A binder for this site has to satisfy several kinds of chemistry at once. It faces a helix that mixes greasy and charged side chains, a strand whose backbone offers hydrogen bonds, and a polar loop. The target is an SDR family NAD(P)-dependent oxidoreductase from Gammaproteobacteria, possibly just one domain of it, and the binder is a 94-residue minibinder. Every structure here is computed, and every effect on binding is a prediction model's judgement of the interface, not a measurement.

Target sequence: MILFGKKDQPSRNAYAVVTGAGSGIGRSFAVELAKRGGSVVCADINLEAAEETVTLLEQQGAKAFAMRCDVGDAEQVNHLAETAEILFGHPVTLVINNA

Starting binder: DKLDYPVIDVDEDVTEVIMYVNTLEQAFDEIDYFVEAMKALLVNYLGWTSEESIDVKIDMDFDEDKNILEVTIVFTDLVTGVEKEVDIEVPIEN

Backbone model:
């Protein structure tokens, strides 16, 4: 392959941050991104809930991390993205705000 | 200024798109396709440097009340610094 041009598929092999990832549709976003080969930081104001999501992702073989984050503070969201970059060793490519 | 791309010619702003899907998987697939198509448009019709030099940042916001995924995509030509923002609404009907 390796061809001339690469198809850009941002939902595949993403380096993603998902907020509100501890339950509901936020958890569903995280699961689908992991299914597509992504690395996911699962952020939630309830750290234990985020850790439960990480456990689900790891059972799928995905690289995942839990972080506590209050999405009502834009600076905490920006800090989350910076921290996620460190955890991934790669820039964040996708952010899903769901809190 | 104007984009000649069918998906985004609904009004003169050409920066708003609506995609109807039934699943999260379909939403991601449609967004992937849109990004690929837009990069080609930016290069071939708007004079951007190359598809390889385009950085793509995606921010999604889920509106729980309306069951709509609101997507903001920012394309940046890393050579010139020129940016293009597209807003996409993705109603999800399960």
């Amino acid at each position: 392959m390796i061809l001339f041009g690469k198809k850009d598929q941002p939902s595949r092999n993403a380096y993603a941050v998902v907020t509100g990832a501890g339950s509901g549709i936020g958890r569903s976003f995280a699961v689908e991104l992991a299914k597509r080969g992504g690395s996911v930081v699962c952020a939630d104001i309830n750290l234990e809930a985020a850790e439960e999501t990480v456990t689900l992702l790891e059972q799928q073989g995905a690289k995942a991390f839990a972080m506590r984050c209050d999405v009502g503070d834009a600076e905490q969201v920006n800090h989350l993205a910076e921290t996620a970059e460190i955890l991934f060793g790669h820039p964040v490519t996708l952010v899903i705000n769901n809190a | 200024d104007k984009l000649d791309y069918p998906v985004i010619d609904v009004d003169e702003d050409v920066t708003e798109v609506i995609m109807y899907v039934n699943t999260l998987e379909q939403a991601f697939d449609e967004i992937d396709y849109f990004v690929e198509a837009m990069k080609a448009l930016l290069v071939n019709y708007l004079g951007w440097t190359s598809e390889e030099s385009i950085d793509v940042k995606i921010d999604m916001d889920f509106d729980e009340d309306k069951n709509i995924l609101e997507v903001t995509i920012v394309f940046t030509d890393l050579v010139t610094g020129v940016e293009k923002e597209v807003d996409i609404e993705v109603p999800i009907e399960n």

In the starting model, the binder's first helix lies across the target's helix and reaches the loop from Asp8 to Ser11. The binder's second strand pairs with the target's strand around Val95 and Asn97. Each mutant is made from the running best and compared with it.

The first mutant, D32E/I58A, sends predicted affinity sharply down. In the starting design, the binder's Asp32 rests against the target's Gln9, Pro10 and Ser11, hydrogen bonding to Ser11 and its backbone, while the binder's Ile58 touches Pro10 and Leu94. Glutamate may overreach and alanine may leave a hollow, but the mutant cannot be placed reliably, so neither idea can be checked.

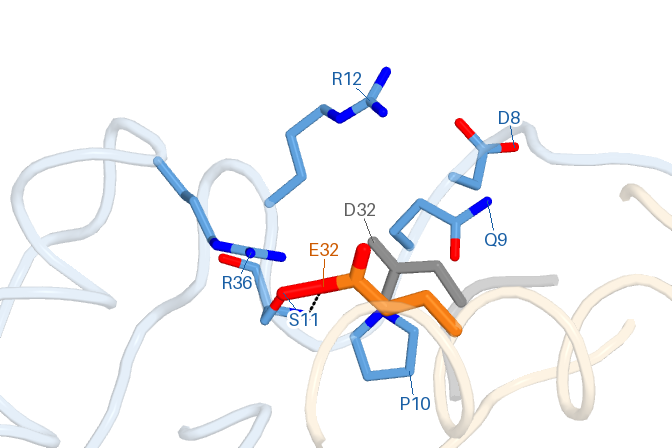
D32E beside the target's Pro10 and Ser11, with the old side chain gray, the new one orange and target residues blue. Throughout, dashed lines are the polar contacts of just the one model drawn; only those that persist from model to model count as bonds in the text.

With F28Y/D61E, predicted affinity again falls steeply, and the binding mode becomes uncertain. The binder's Phe28 sits among the target's Ser11, Phe29, Glu32, Leu33, Arg36 and Ile96, whereas its Asp61 only grazes Asn97. The ring is the likelier suspect, since an added hydroxyl needs both room and a polar partner.

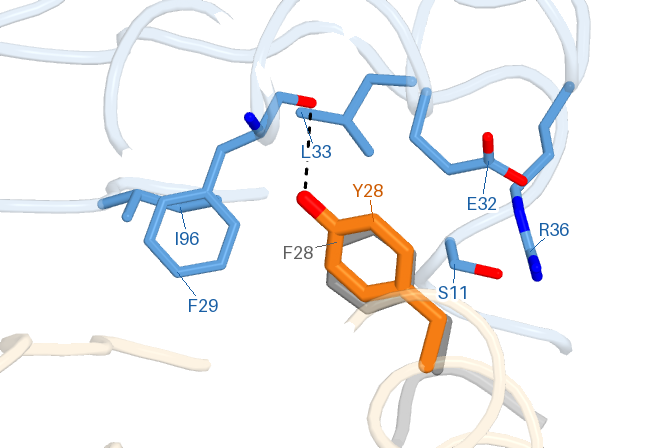
F28Y among the target's Phe29, Leu33, Arg36 and Ile96.

F28L/D32A also brings a large fall in predicted affinity. Leucine is hydrophobic but lacks phenylalanine's broad face, and alanine has no side-chain group to bond with the target's Ser11. Either loss could explain why the model finds no dependable arrangement.

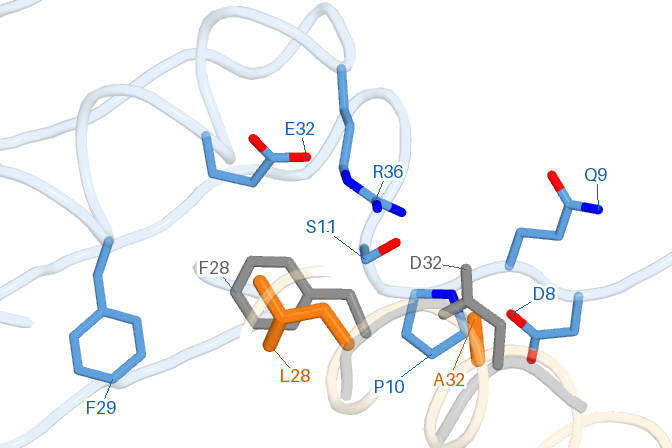
F28L/D32A, overlaid on the earlier design's pose, near the target's Ser11, Phe29 and Arg36.

Predicted affinity falls for E25K/M60Y. The binder's Glu25 lies close to the target's like-charged Glu32, so lysine looks attractive on paper, although it would also be near the target's Arg36. Meanwhile, a rigid tyrosine replaces the binder's flexible Met60, which lies against Leu94 and Ile96. No trustworthy complex emerges, and any benefit from the charge reversal stays hidden.

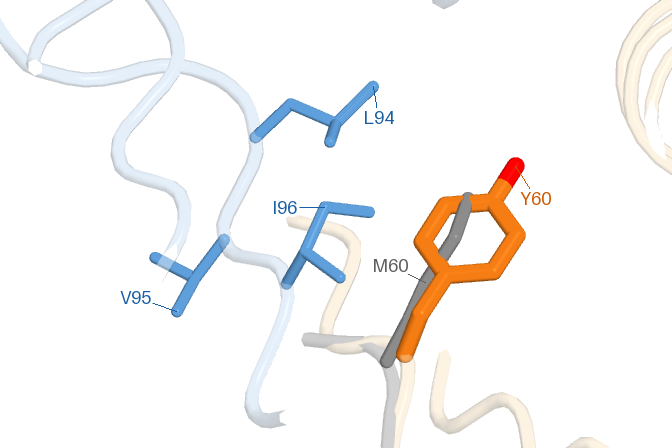
M60Y next to the target's Leu94, Val95 and Ile96.

K39N/L69M lowers predicted affinity. It removes the salt bridge from the binder's Lys39 to the target's Asp8 and alters the binder's Leu69, which touches the target's Phe29. The new side chains cannot be located with confidence, so the cause remains open.

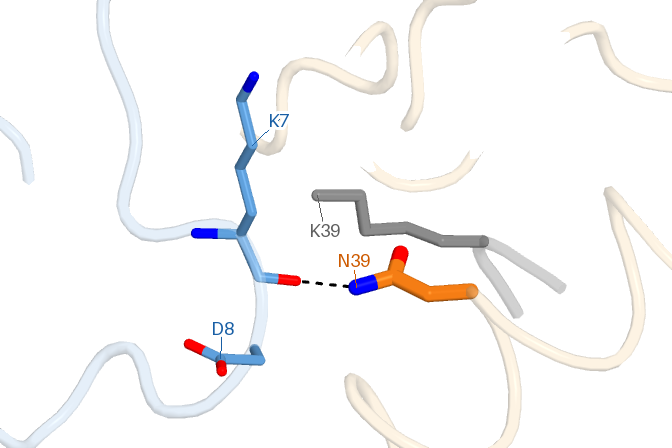
K39N by the target's Lys7 and Asp8.

For F28D/V35I, predicted affinity drops and the docking is again unreliable. Aspartate puts a charge where the binder's ring met the target's Phe29, Leu33 and Ile96, probably a costly exchange. Enlarging the binder's Val35 could also crowd the target's Pro10.

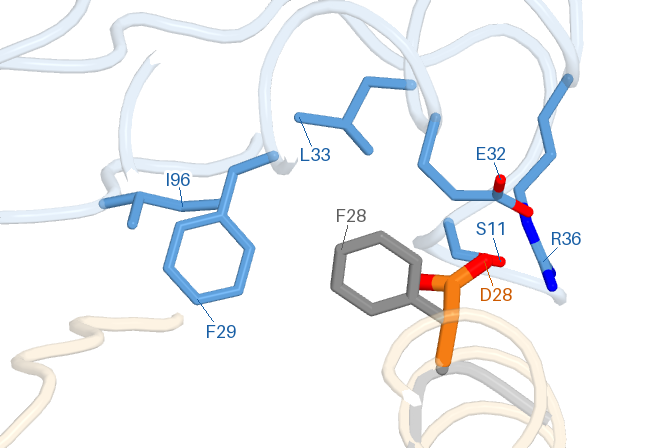
F28D, overlaid on the earlier design's pose, among the target's Phe29, Glu32, Leu33 and Ile96.

K39L/E51R raises predicted affinity and becomes the running best. The binder's Leu39 gives up lysine's salt bridge but still leans on the target's Asp8. In a binder loop, Glu51 had no lasting contact, whereas Arg51 forms a salt bridge with Asp8 and a backbone hydrogen bond to the target's Lys7. The binder's Ile54 also gains a backbone hydrogen bond to Lys7.

Along the strand there is a cost, as the binder's Ile58 loses its backbone bond to Val95 and its Asp59 loses a hydrogen bond to Asn97. A better hold on the target's loop plausibly outweighs this, though the two edits cannot be credited separately.

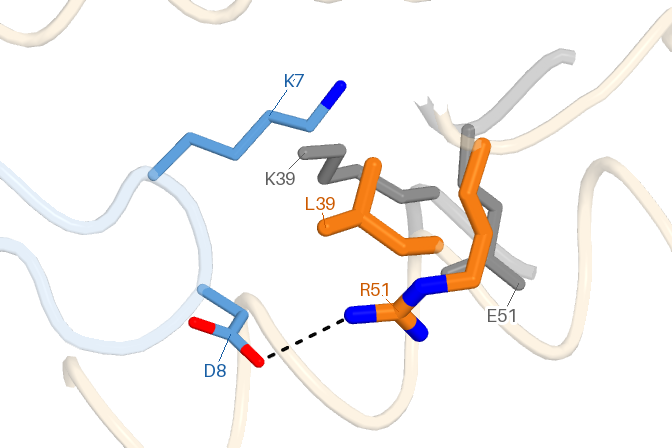
K39L/E51R with the target's Lys7 and Asp8.

On this new background, D55L/I58F makes predicted affinity plunge and leaves the complex poorly defined. The binder's Asp55 has no consistent target partner, while its Ile58 sits against Pro10. A phenyl ring may be too bulky there, although an effect of Leu55 on the binder's own strand cannot be excluded.

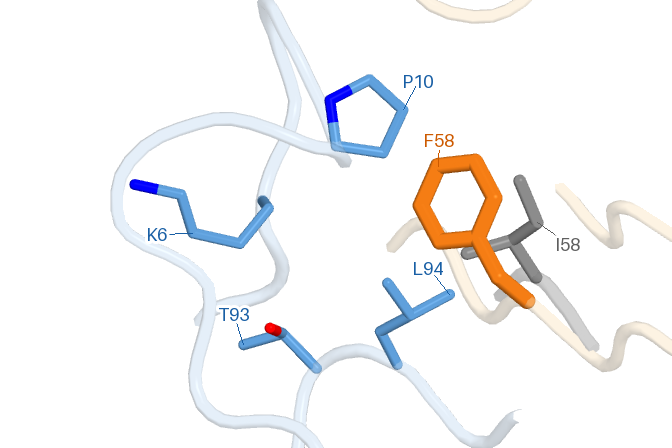
I58F near the target's Pro10, Thr93 and Leu94.

Predicted affinity declines with K57T/M60L. Binder position 57 makes no persistent target contact before or after. Leu60 keeps methionine's backbone hydrogen bonds to the target's Val95 and Asn97 and still meets Ile96, but it no longer reaches Leu94. This suggests that methionine's long, unbranched shape matters even when the strands stay paired.

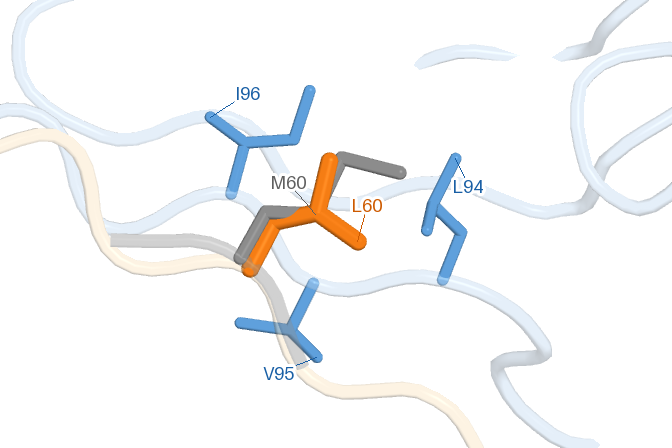
M60L alongside the target's Leu94, Val95 and Ile96.

D32T/M60I produces a steep fall in predicted affinity, with no credible placement of the binder. Threonine can hydrogen bond but lacks the carboxylate that engaged the target's Ser11. Isoleucine branches close to the backbone and may not span Leu94 and Ile96 as methionine does.

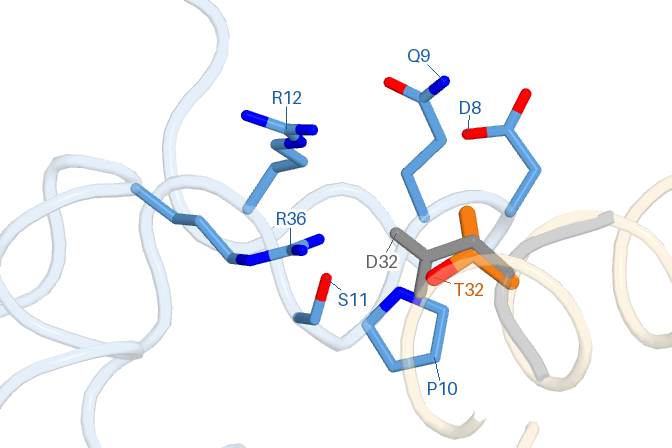
D32T, overlaid on the earlier design's pose, by the target's Gln9, Pro10 and Ser11.

With M60N/D61S, predicted affinity falls far below that of the running best. The binder's Asp61 only brushes Asn97, so suspicion rests mainly on the short, polar Asn60, a poor match for the target's Leu94 and Ile96. The modelled complex is too uncertain to confirm this.

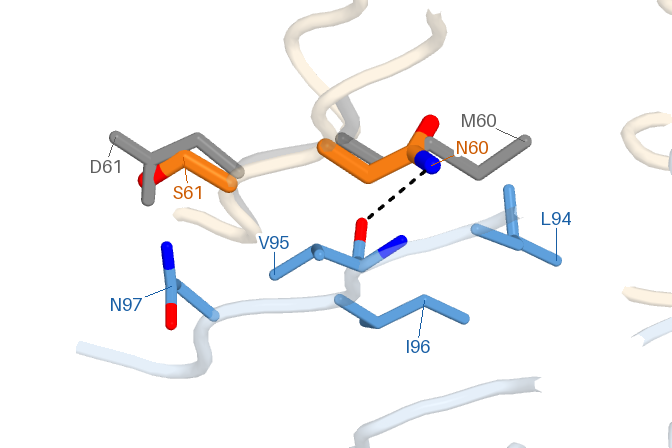
M60N/D61S opposite the target's strand from Leu94 to Asn97.

D32A/L39I cuts predicted affinity heavily and yields no firm binding mode. Alanine again removes the side-chain bonding to the target's Ser11, now with the binder's Phe28 intact. Isoleucine, less comfortable in a helix than leucine, may also disturb the contact with the target's Asp8.

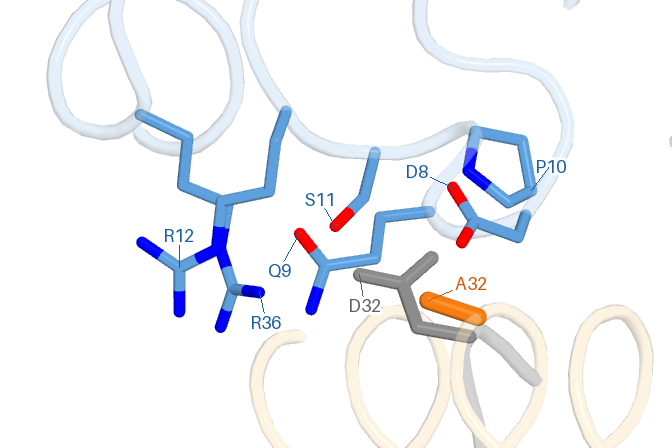
D32A, overlaid on the earlier design's pose, facing the target's loop from Asp8 to Arg12.

A large fall in predicted affinity follows D29I/D32Q as well. In the running best, the binder's Asp29 forms salt bridges with the target's Arg12 and Arg36, which isoleucine cannot do. Glutamine at binder position 32 is longer than aspartate and neutral. Stripping both acids from beside this arginine-bearing patch may be why the model cannot settle the binder.

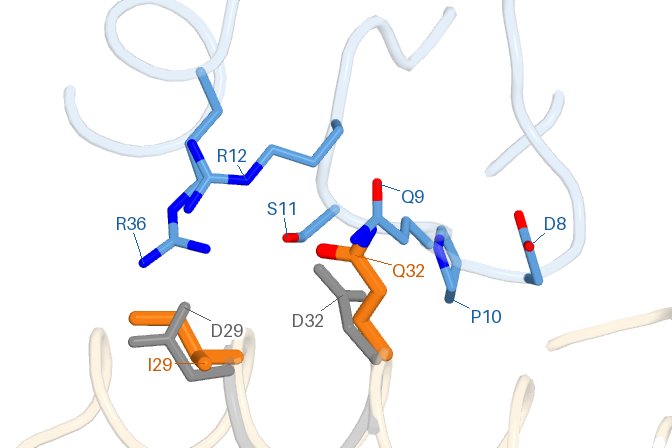
D29I/D32Q, overlaid on the earlier design's pose, near the target's Ser11, Arg12 and Arg36.

D32E/L39E lowers predicted affinity drastically, again without a reliable structure. Glutamate at binder position 39 would face the target's Asp8, inviting repulsion. At position 32, it keeps the charge but extends the reach. Every replacement of Asp32 so far has accompanied a large fall, which suggests that its exact geometry matters, although it has never been changed alone.

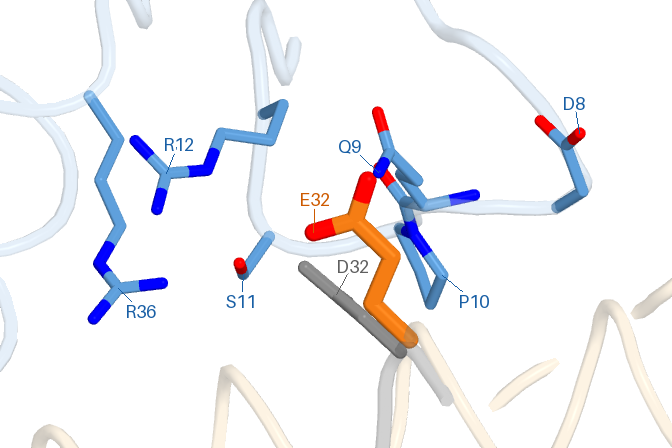
D32E, overlaid on the earlier design's pose, beside the target's Asp8, Pro10 and Ser11.

Predicted affinity rises with D59I/F62W, which takes over as the running best. The binder's Trp62 keeps phenylalanine's contacts with the target's Ile25, Phe29 and Asn98, along with the backbone bond to Asn97. Ile59, like the aspartate before it, only skims the target's strand, and the binder's Asp61 gains a hydrogen bond to Asn97. The contacts change too little to explain the gain fully. The larger ring may cover the hydrophobic patch better, and isoleucine may steady the binder's strand.

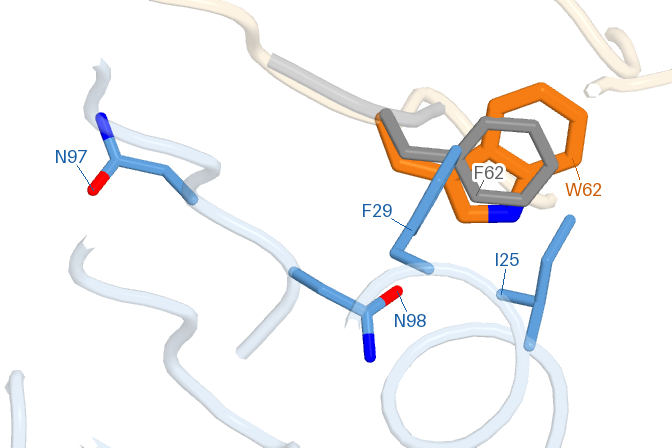
F62W against the target's Ile25, Phe29, Asn97 and Asn98.

L39M/I58L lifts predicted affinity greatly and is carried forward. The binder's Met39 stays against the target's Asp8 but loses leucine's contact with Lys7. By this stage, the binder's Ile58 again touches both Pro10 and Leu94 and bonds to the backbone of Val95. Leu58 preserves all of this and adds a backbone hydrogen bond to Thr93, while the binder's Val56 comes into contact with Pro10. Moving the side-chain branch outward may let the strands pair further, though Met39 could share the credit.

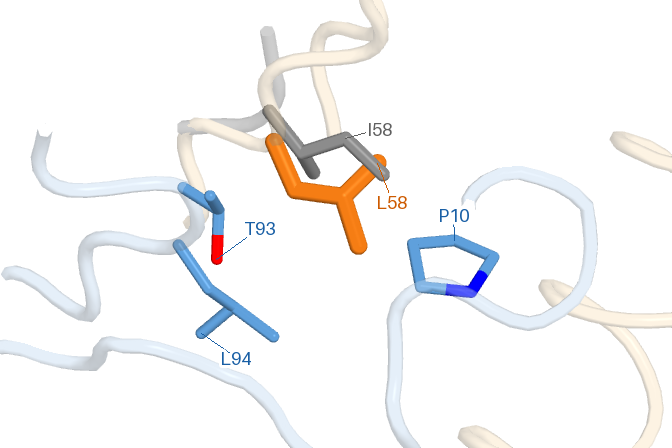
I58L with the target's Pro10, Thr93 and Leu94.

This design is the overall best, with a confidently modelled interface and a predicted affinity far above that of the start. Its net edits are K39M/E51R/I58L/D59I/F62W.

Final binder: DKLDYPVIDVDEDVTEVIMYVNTLEQAFDEIDYFVEAMMALLVNYLGWTSRESIDVKLIMDWDEDKNILEVTIVFTDLVTGVEKEVDIEVPIEN

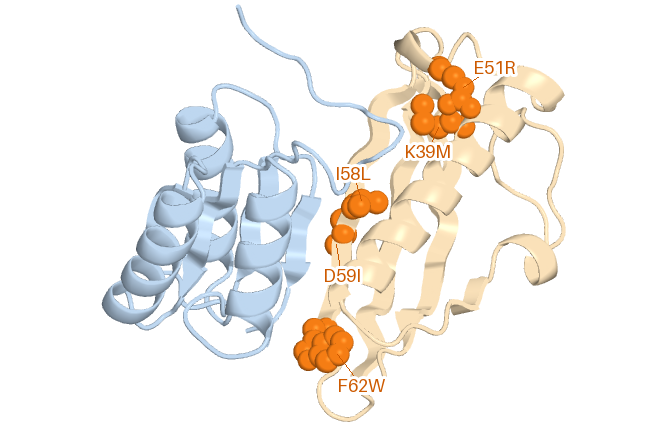
The whole final complex, with the target pale blue, the binder pale orange and the side chains that differ from the start as orange spheres.

Since all edits came in pairs, what the predictions favor is best read as a pattern. On the binder's helix, they favor keeping Phe28 against the target's Phe29 and Leu33, a short acid at position 32 for Ser11, and Asp29 for Arg12 and Arg36. Near the target's Asp8, they favor an arginine at binder position 51 together with methionine or leucine at 39.

Along the binder's strand, the predictions favor backbone pairing from the target's Thr93 to Asn97, backed by well-fitted hydrophobic side chains. That means Leu58 against Pro10 and Leu94, Met60 across Leu94 and Ile96, and Trp62 over Ile25 and Phe29, with isoleucine at 59. The changes they suggest avoiding are replacing the binder's Phe28 or Asp32, putting alanine or phenylalanine at 58, using branched, aromatic or polar side chains at 60, and placing an acid at 39 opposite the target's Asp8.